# Fitting a minibinder to the strands and loops of a cupin

A protein surface that mixes exposed hydrophobic side chains with charged loops poses two chemical problems at once. A binder has to cover the nonpolar patches, and it has to compensate any polar groups that it takes away from water. The site considered here, on a cupin domain-containing protein from Sandarakinorhabdus, presented both.

Target sequence: MPLIRPEAMLVEDEDAPGGIIRSQWISEPGGLQQFGALIQTIPPGASTSRNHWHAHEDEMLLLLEGSLLLHEGGVVTPMQPGDAATFAAGVAIGHHLENASDHPARLLVVGTRAPTDIITYTEDGRRCVRVRALPEDLWVDSEGRLL

Starting minibinder, 63 residues: SFEADLEEFLDYLDEVMKGKIPSDVEFPKRVAAEYLRRQGPPVLARSLRAWRNGESSNTPRAR

Co-folded model of the target and the binder:
Amino acid sequence: MPLIRPEAMLVEDEDAPGGIIRSQWISEPGGLQQFGALIQTIPPGASTSRNHWHAHEDEMLLLLEGSLLLHEGGVVTPMQPGDAATFAAGVAIGHHLENASDHPARLLVVGTRAPTDIITYTEDGRRCVRVRALPEDLWVDSEGRLL
Amino acid sequence: SFEADLEEFLDYLDEVMKGKIPSDVEFPKRVAAEYLRRQGPPVLARSLRAWRNGESSNTPRAR
Repeated sequence: MPLIRPEAMLVEDEDAPGGIIRSQWISEPGGLQQFGALIQTIPPGASTSRNHWHAHEDEMLLLLEGSLLLHEGGVVTPMQPGDAATFAAGVAIGHHLENASDHPARLLVVGTRAPTDIITYTEDGRRCVRVRALPEDLWVDSEGRLL
Repeated sequence: SFEADLEEFLDYLDEVMKGKIPSDVEFPKRVAAEYLRRQGPPVLARSLRAWRNGESSNTPRAR
């Protein structure tokens, strides 16, 4: 469908540290196959994710409303609306964005969709092995054992 | 046979990773193989059909 109105977006709510994160997927109702695109709403005190990096997928974030703190390799940088953050596939520097304000933040998230990916969560060394022909993501512990 | 179908799945995986992973390509294959052995023939059959049809799982993007 060429036009995706907000009410046609696929909504997913997720519990995370600091609150509920709402994701409104644009790519799914649009039938896009080569990348995912969504609007995320990050409540005060929440973060976009755990600290992580992608082996095979590029990611770009564009802040639309509110303010966020970009955490990247232990460096914290404030983001304002209009700022973008890019995370190239294979760059082994963990990142996440924190809403340390008292207002919601909204951002556009775009990520490529490779046939496979390995997502590393830097805090505990867990990895997510994604193979898109499989019905689910495969979680491994820090030693590479399938959970 | 299950083992022949598993080998076919892993060959598809090899093909799609070719030239895209700068280091250990065997890690995703080992993990996928272990998973498919645990799940058994119905899951392997569905996963092979997904590769053959050019379909991908609707697994949400990790955060």

All structures and outcomes below came from computational prediction and assessment of the interface, and none was measured.

In the starting model, the binder's first helix lay against target P115, T116 and V131. Its second helix crossed target V129, L138 and V140, while its third helix and tail approached the target loop running from R132 to D137. Each variant carried one or two replacements in the binder and was compared with its parent, the best design so far, called the incumbent.

## The second helix and the tail

The first variant was Y35F/R63E. Binder Y35 had rested against target L134, P135, E136 and L138 and hydrogen-bonded to E136, while binder R63 had touched target S49 and H52. The variant underperformed the start by a wide margin in silico, and no reliable binding pose emerged. Removal of the tyrosine hydroxyl or reversal of the terminal side chain's charge could have been responsible.

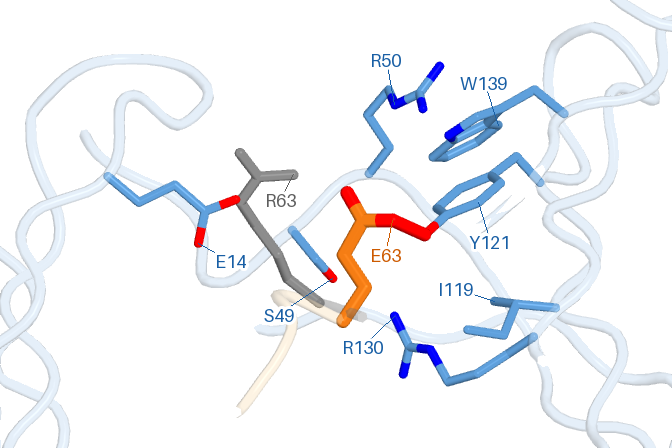
Binder R63E is shown with the old side chain in gray, the new one in orange, and target residues including S49, R50 and Y121 in blue. Only one of the repeated predictions is pictured each time, with dashes for its possible hydrogen bonds; the text goes by what most predictions agree on, which may be fewer bonds.

In I21T/Y35R, the same tyrosine changed along with binder I21, which had leaned on target H56. This pair also underperformed severely, leaving the binder's placement uncertain. Arginine was probably a poor substitute for an aromatic ring among leucines and proline, although the threonine may have contributed.

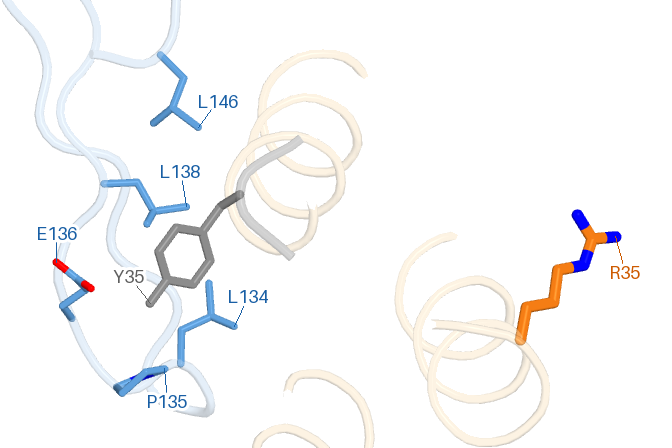
Binder Y35R is overlaid on the incumbent's pose beside target L134, P135, E136 and L138.

A32S/S57L altered an alanine that had grazed target L134 and L138 and a serine whose backbone had hydrogen-bonded to that of target R132. In silico it greatly underperformed the incumbent. With no trustworthy complex to inspect, this variant alone could not distinguish the effect of the added hydroxyl from that of the larger tail residue.

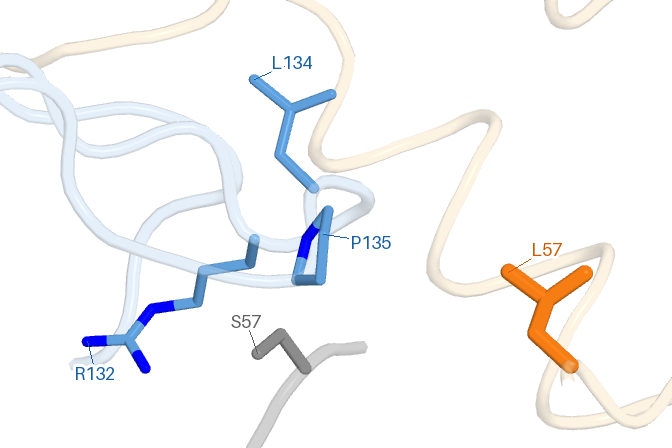
Binder S57L is overlaid on the incumbent's pose near target R132, L134 and P135.

Binder E34 had contacted target L146, and binder R61 had lain against target W25. Replacing both, as E34V/R61F, gave a variant that underperformed heavily and had no dependable pose. Valine's low helix propensity and the exchange of charged side chains for hydrophobic ones were both plausible causes.

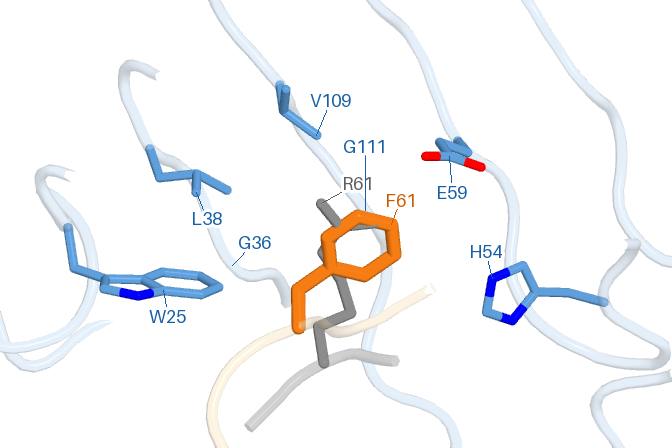
Binder R61F appears with target residues including W25, L38 and H54.

## The target loop and its flanking strands

S57L was then made alone, at the serine that had paired with the backbone of target R132. It outperformed the start in silico and became the incumbent. Leucine kept the backbone hydrogen bond and added packing against target A133, L134 and P135. Nearby, binder N58 gained backbone hydrogen bonds to target R132 and L134, and binder S56 traded its packing on R132 for a bond to that residue's backbone. The leucine probably anchored the tail where its neighbors could pair with the loop. The result also pointed to A32S as the liability in the earlier pair.

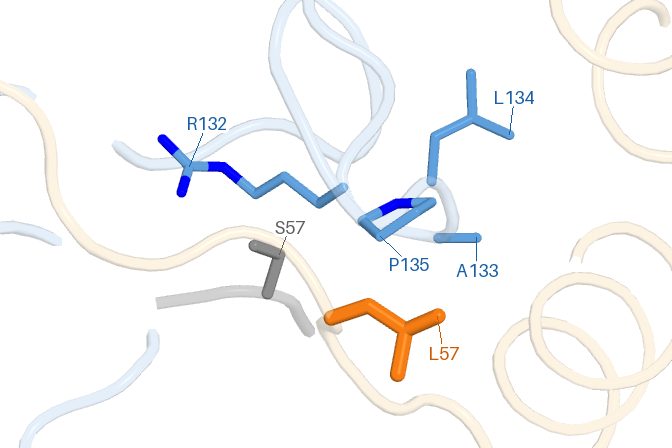
Binder S57L is shown with target R132, A133, L134 and P135.

On this background, A32S/S47N changed the alanine beside target L134 and L138 and a serine that had hydrogen-bonded to the backbone of target A133. The variant underperformed sharply and could not be placed with confidence. This fitted the idea that a hydroxyl was unwelcome beside the leucines, though a cost from S47N could not be excluded.

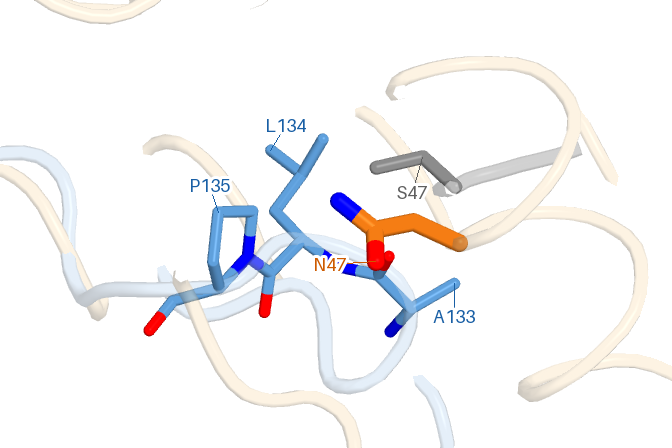
Binder S47N is overlaid on the incumbent's pose beside target A133, L134 and P135.

E34F/L36M replaced residues that had touched target L146 and L134, respectively. It underperformed by a large margin, yielding no credible pose. A second hydrophobic replacement of binder E34 had now fared poorly, suggesting a role for its charge, but flexible methionine may also have fitted less well than leucine.

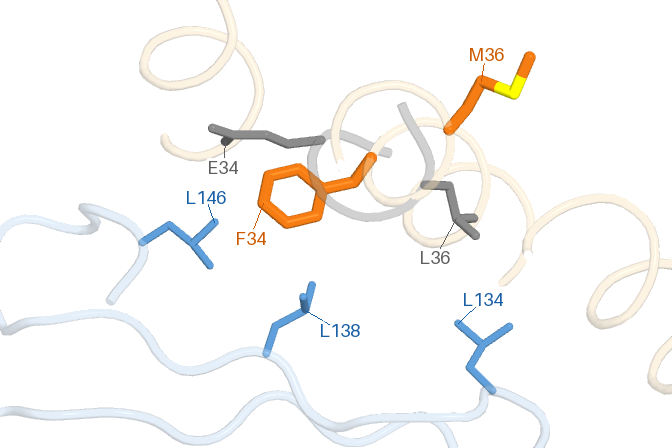
Binder E34F and L36M appear with target L134, L138 and L146.

S47Y/N58Y revisited the serine bonded to target A133 and changed an asparagine that had hydrogen-bonded to target R132, L134 and D137. The variant roughly matched the incumbent in silico and was not retained. Binder Y47 settled against target P135, while binder Y58 lost the backbone pairing but hydrogen-bonded to target R130 and D137. Binder Y35, L36 and V43 also lost some packing on the loop, so gains and losses may have canceled.

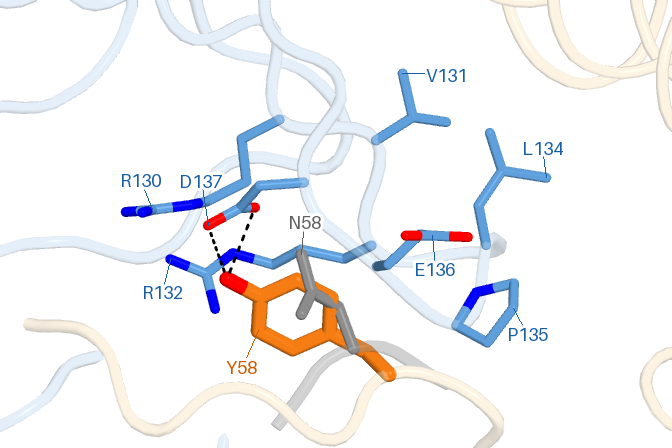
Binder N58Y is shown with target residues including R130, R132 and D137.

In M17T/R38I, the old methionine had covered target T116, and the arginine had hydrogen-bonded to the backbone of target L146 and L147. The pair strongly underperformed, and its binding geometry was unresolved. An isoleucine side chain cannot donate those bonds, and threonine has less reach than methionine, so either change could have mattered.

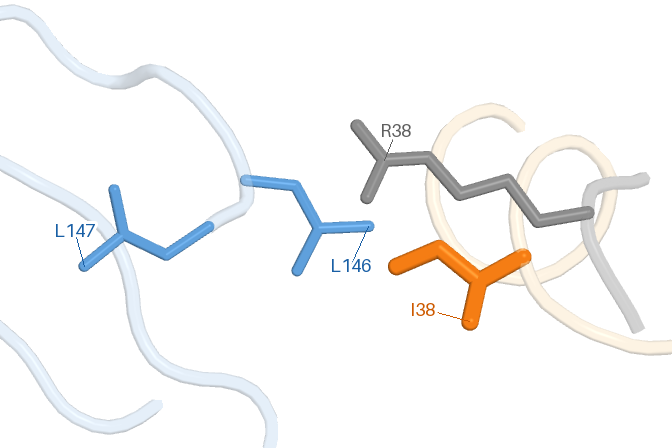
Binder R38I is overlaid on the incumbent's pose next to target L146 and L147.

R46M/A50L changed the third helix, where the arginine had brushed target P135 and the alanine had sat against target A133. It underperformed the incumbent, though less drastically. Binder M46 made no persistent contact, and binder L50 scarcely reached A133. Binder S56, L57 and N58 each lost contacts with the loop, suggesting that extra bulk at position 50 may have displaced the tail.

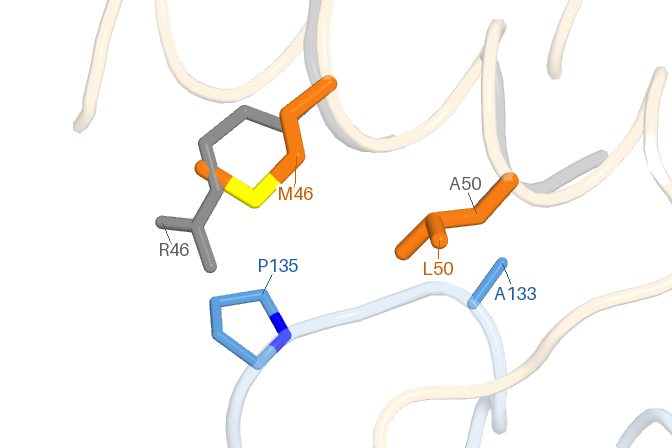
Binder R46M and A50L appear with target A133 and P135.

F27N/Y35L removed two aromatic rings. Binder F27 had covered target I118, R127, V129, V140 and G144, and binder Y35 had engaged target L134, P135, E136 and L138. In silico the variant underperformed severely. No convincing complex formed, probably because the smaller side chains left too much nonpolar surface uncovered.

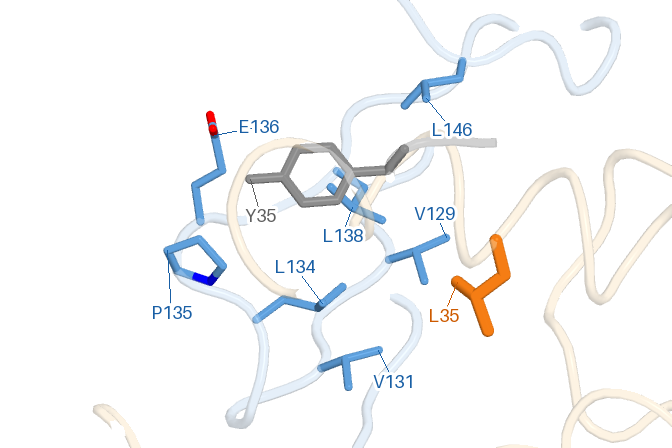
Binder Y35L is overlaid on the incumbent's pose among target residues including L134, E136 and L138.

W51A/P60N replaced a tryptophan that had contacted target P115, V131 and A133 and a proline that had skimmed target E28 and R113. This variant outperformed the incumbent in silico, and both replacements were carried forward. Binder A51 kept only a faint contact with A133, whereas binder N60 lay against target D137 and hydrogen-bonded to it. The new bond and a freer backbone may have outweighed the lost packing, or the tryptophan may have been crowding the site.

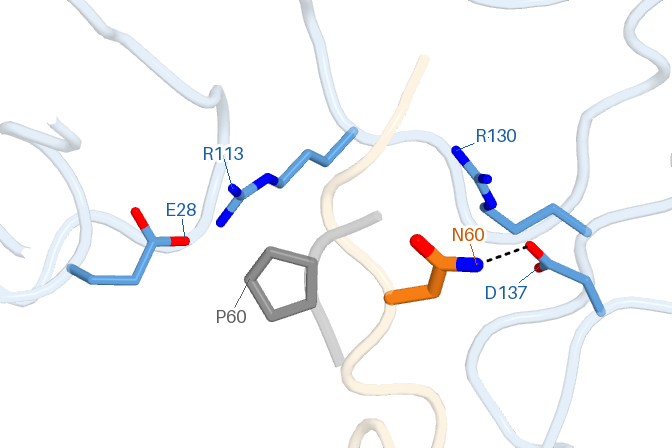
Binder P60N is shown with target E28, R113, R130 and D137.

## The hydrophobic strand surface

F27L/A32S changed the ring over target I118, R127, V129 and V140, together with the alanine near target L134 and L138. It greatly underperformed the new incumbent and gave no reliable pose. Because every variant containing A32S had behaved this way, little could be concluded about leucine at position 27.

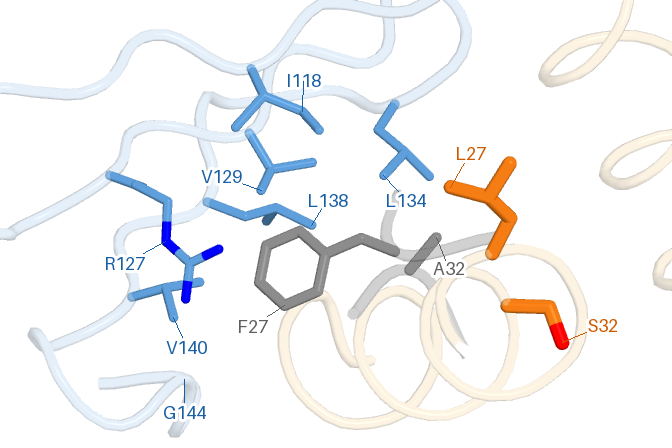
Binder F27L and A32S are overlaid on the incumbent's pose with target residues including I118, V129, L134 and V140.

In S23G/P28V, the serine had lightly touched target H56, and the proline had rested on target T116, I118 and V129. The pair outperformed the incumbent in silico and took its place. Binder G23 made no steady contact, and binder V28 kept I118 and V129. Elsewhere, binder Y12 reached target A133, binder K20 reached target H56, and a hydrogen bond to target R132 shifted from binder S56 to N58. Since glycine and proline strongly influence backbone shape, the start of the second helix may have settled differently.

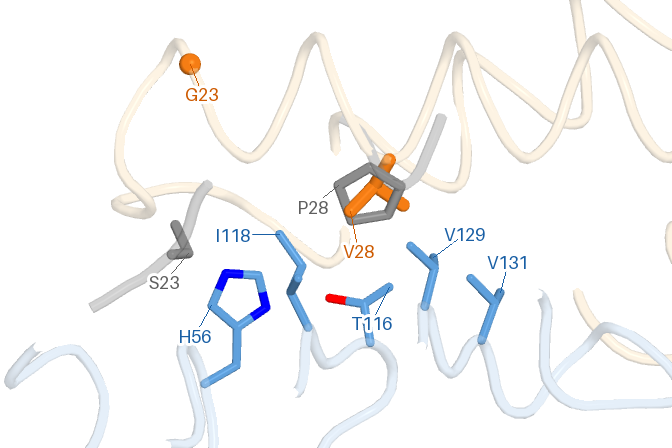
Binder S23G and P28V appear with target H56, T116, I118, V129 and V131.

A32V/S56D altered two marginal contacts, the alanine's with target L134 and L138 and the serine's with target R132. It performed on a par with the incumbent, which stayed. Binder V32 pressed against L134 and binder D56 formed a salt bridge with R132, but contacts lost by binder Y35 and N58 may have offset these. Tolerance of valine suggested that serine's difficulty at position 32 had been polarity rather than size.

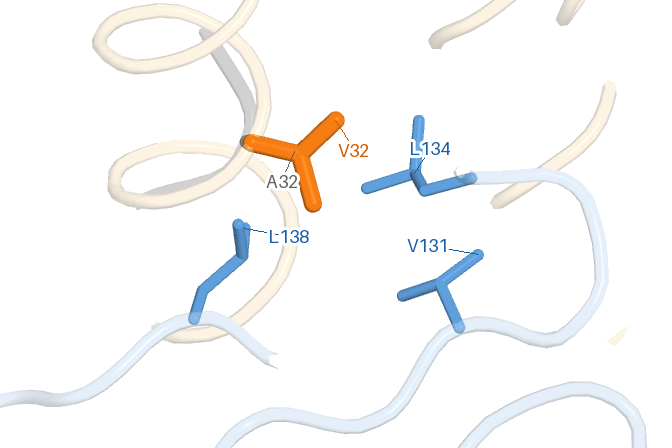
Binder A32V is shown with target V131, L134 and L138.

## The polar rim

R30A removed a side chain that had hydrogen-bonded to the backbone of target G144. The computed outcome was essentially unchanged, and the arginine was kept. Alanine made no lasting contact, so the bond had probably contributed little, perhaps because water could replace it.

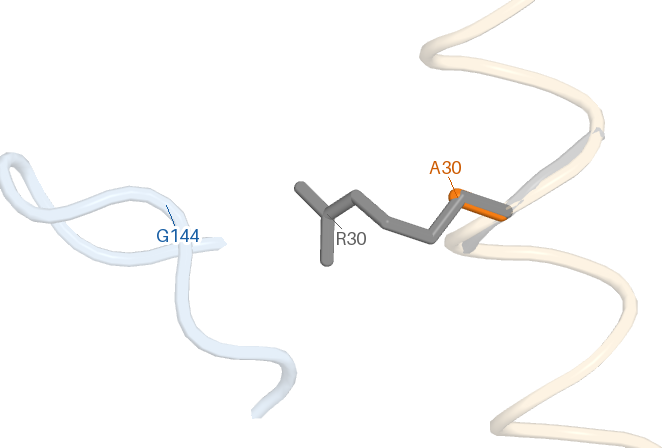
Binder R30A appears beside target G144.

R63A shortened the terminal residue, which by then only grazed target H52, H54 and Y121. This variant also drew level with the incumbent and was not adopted. Alanine contacted H52 and hydrogen-bonded to Y121 through its backbone, suggesting that the long, charged side chain was dispensable.

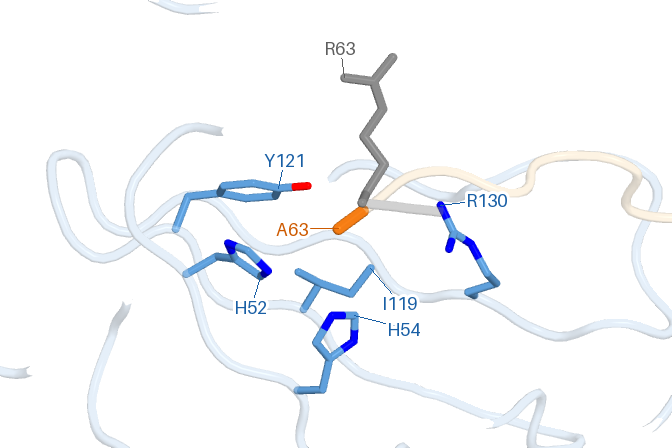
Binder R63A is shown with target residues including H52, H54 and Y121.

E34W/E55Y replaced one glutamate that had lain against target L146 and another that had brushed target R132 and A133. The variant underperformed by a wide margin in silico, with no well-defined pose. The modest original contacts did not explain so large an effect, although lost charge or added bulk might have.

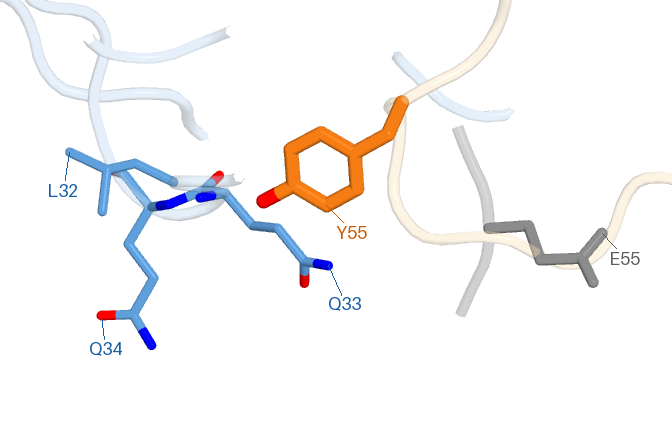
Binder E55Y is overlaid on the incumbent's pose with target L32, Q33 and Q34.

## The interface as a whole

The best design carried S23G/P28V/W51A/S57L/P60N. It far outperformed the start in silico, and its interface was predicted with confidence.

Its sequence: SFEADLEEFLDYLDEVMKGKIPGDVEFVKRVAAEYLRRQGPPVLARSLRAARNGESLNTNRAR

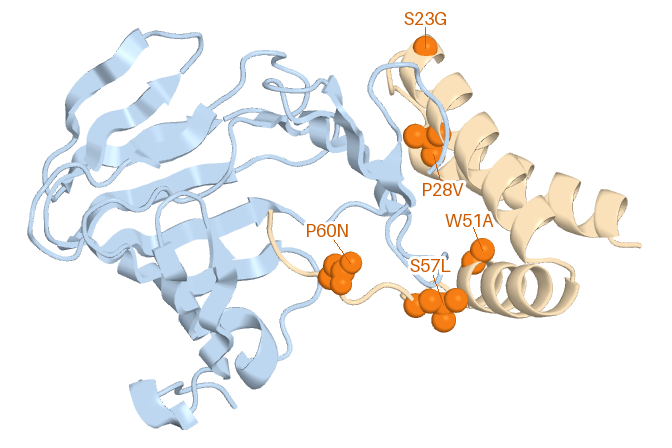
The whole complex is shown with the target in pale blue, the binder in pale orange, and side chains that differ from the start as orange spheres.

The predictions favored a second helix with a largely nonpolar face. Binder F27, V28 and V31 covered the strand surface around target I118, V129 and V140, while binder Y35 and L36 met target L134, with the tyrosine also hydrogen-bonding to target E136. Binder E34 and R38 flanked this face at target L146. Along target R132 to D137, the preferred arrangement was leucine at binder position 57, hydrogen-bonding residues at 58 and 60, and small side chains at 50 and 51. Binder R30 and R63 could each be trimmed to alanine with little predicted effect.

The predictions disfavored serine at binder position 32, hydrophobic replacements of E34, and variants that gave up F27, Y35 or R38, although most of this evidence came from paired replacements. Overall, they favored a binder that kept the target's strands covered and held its loop through both nonpolar packing and backbone hydrogen bonds.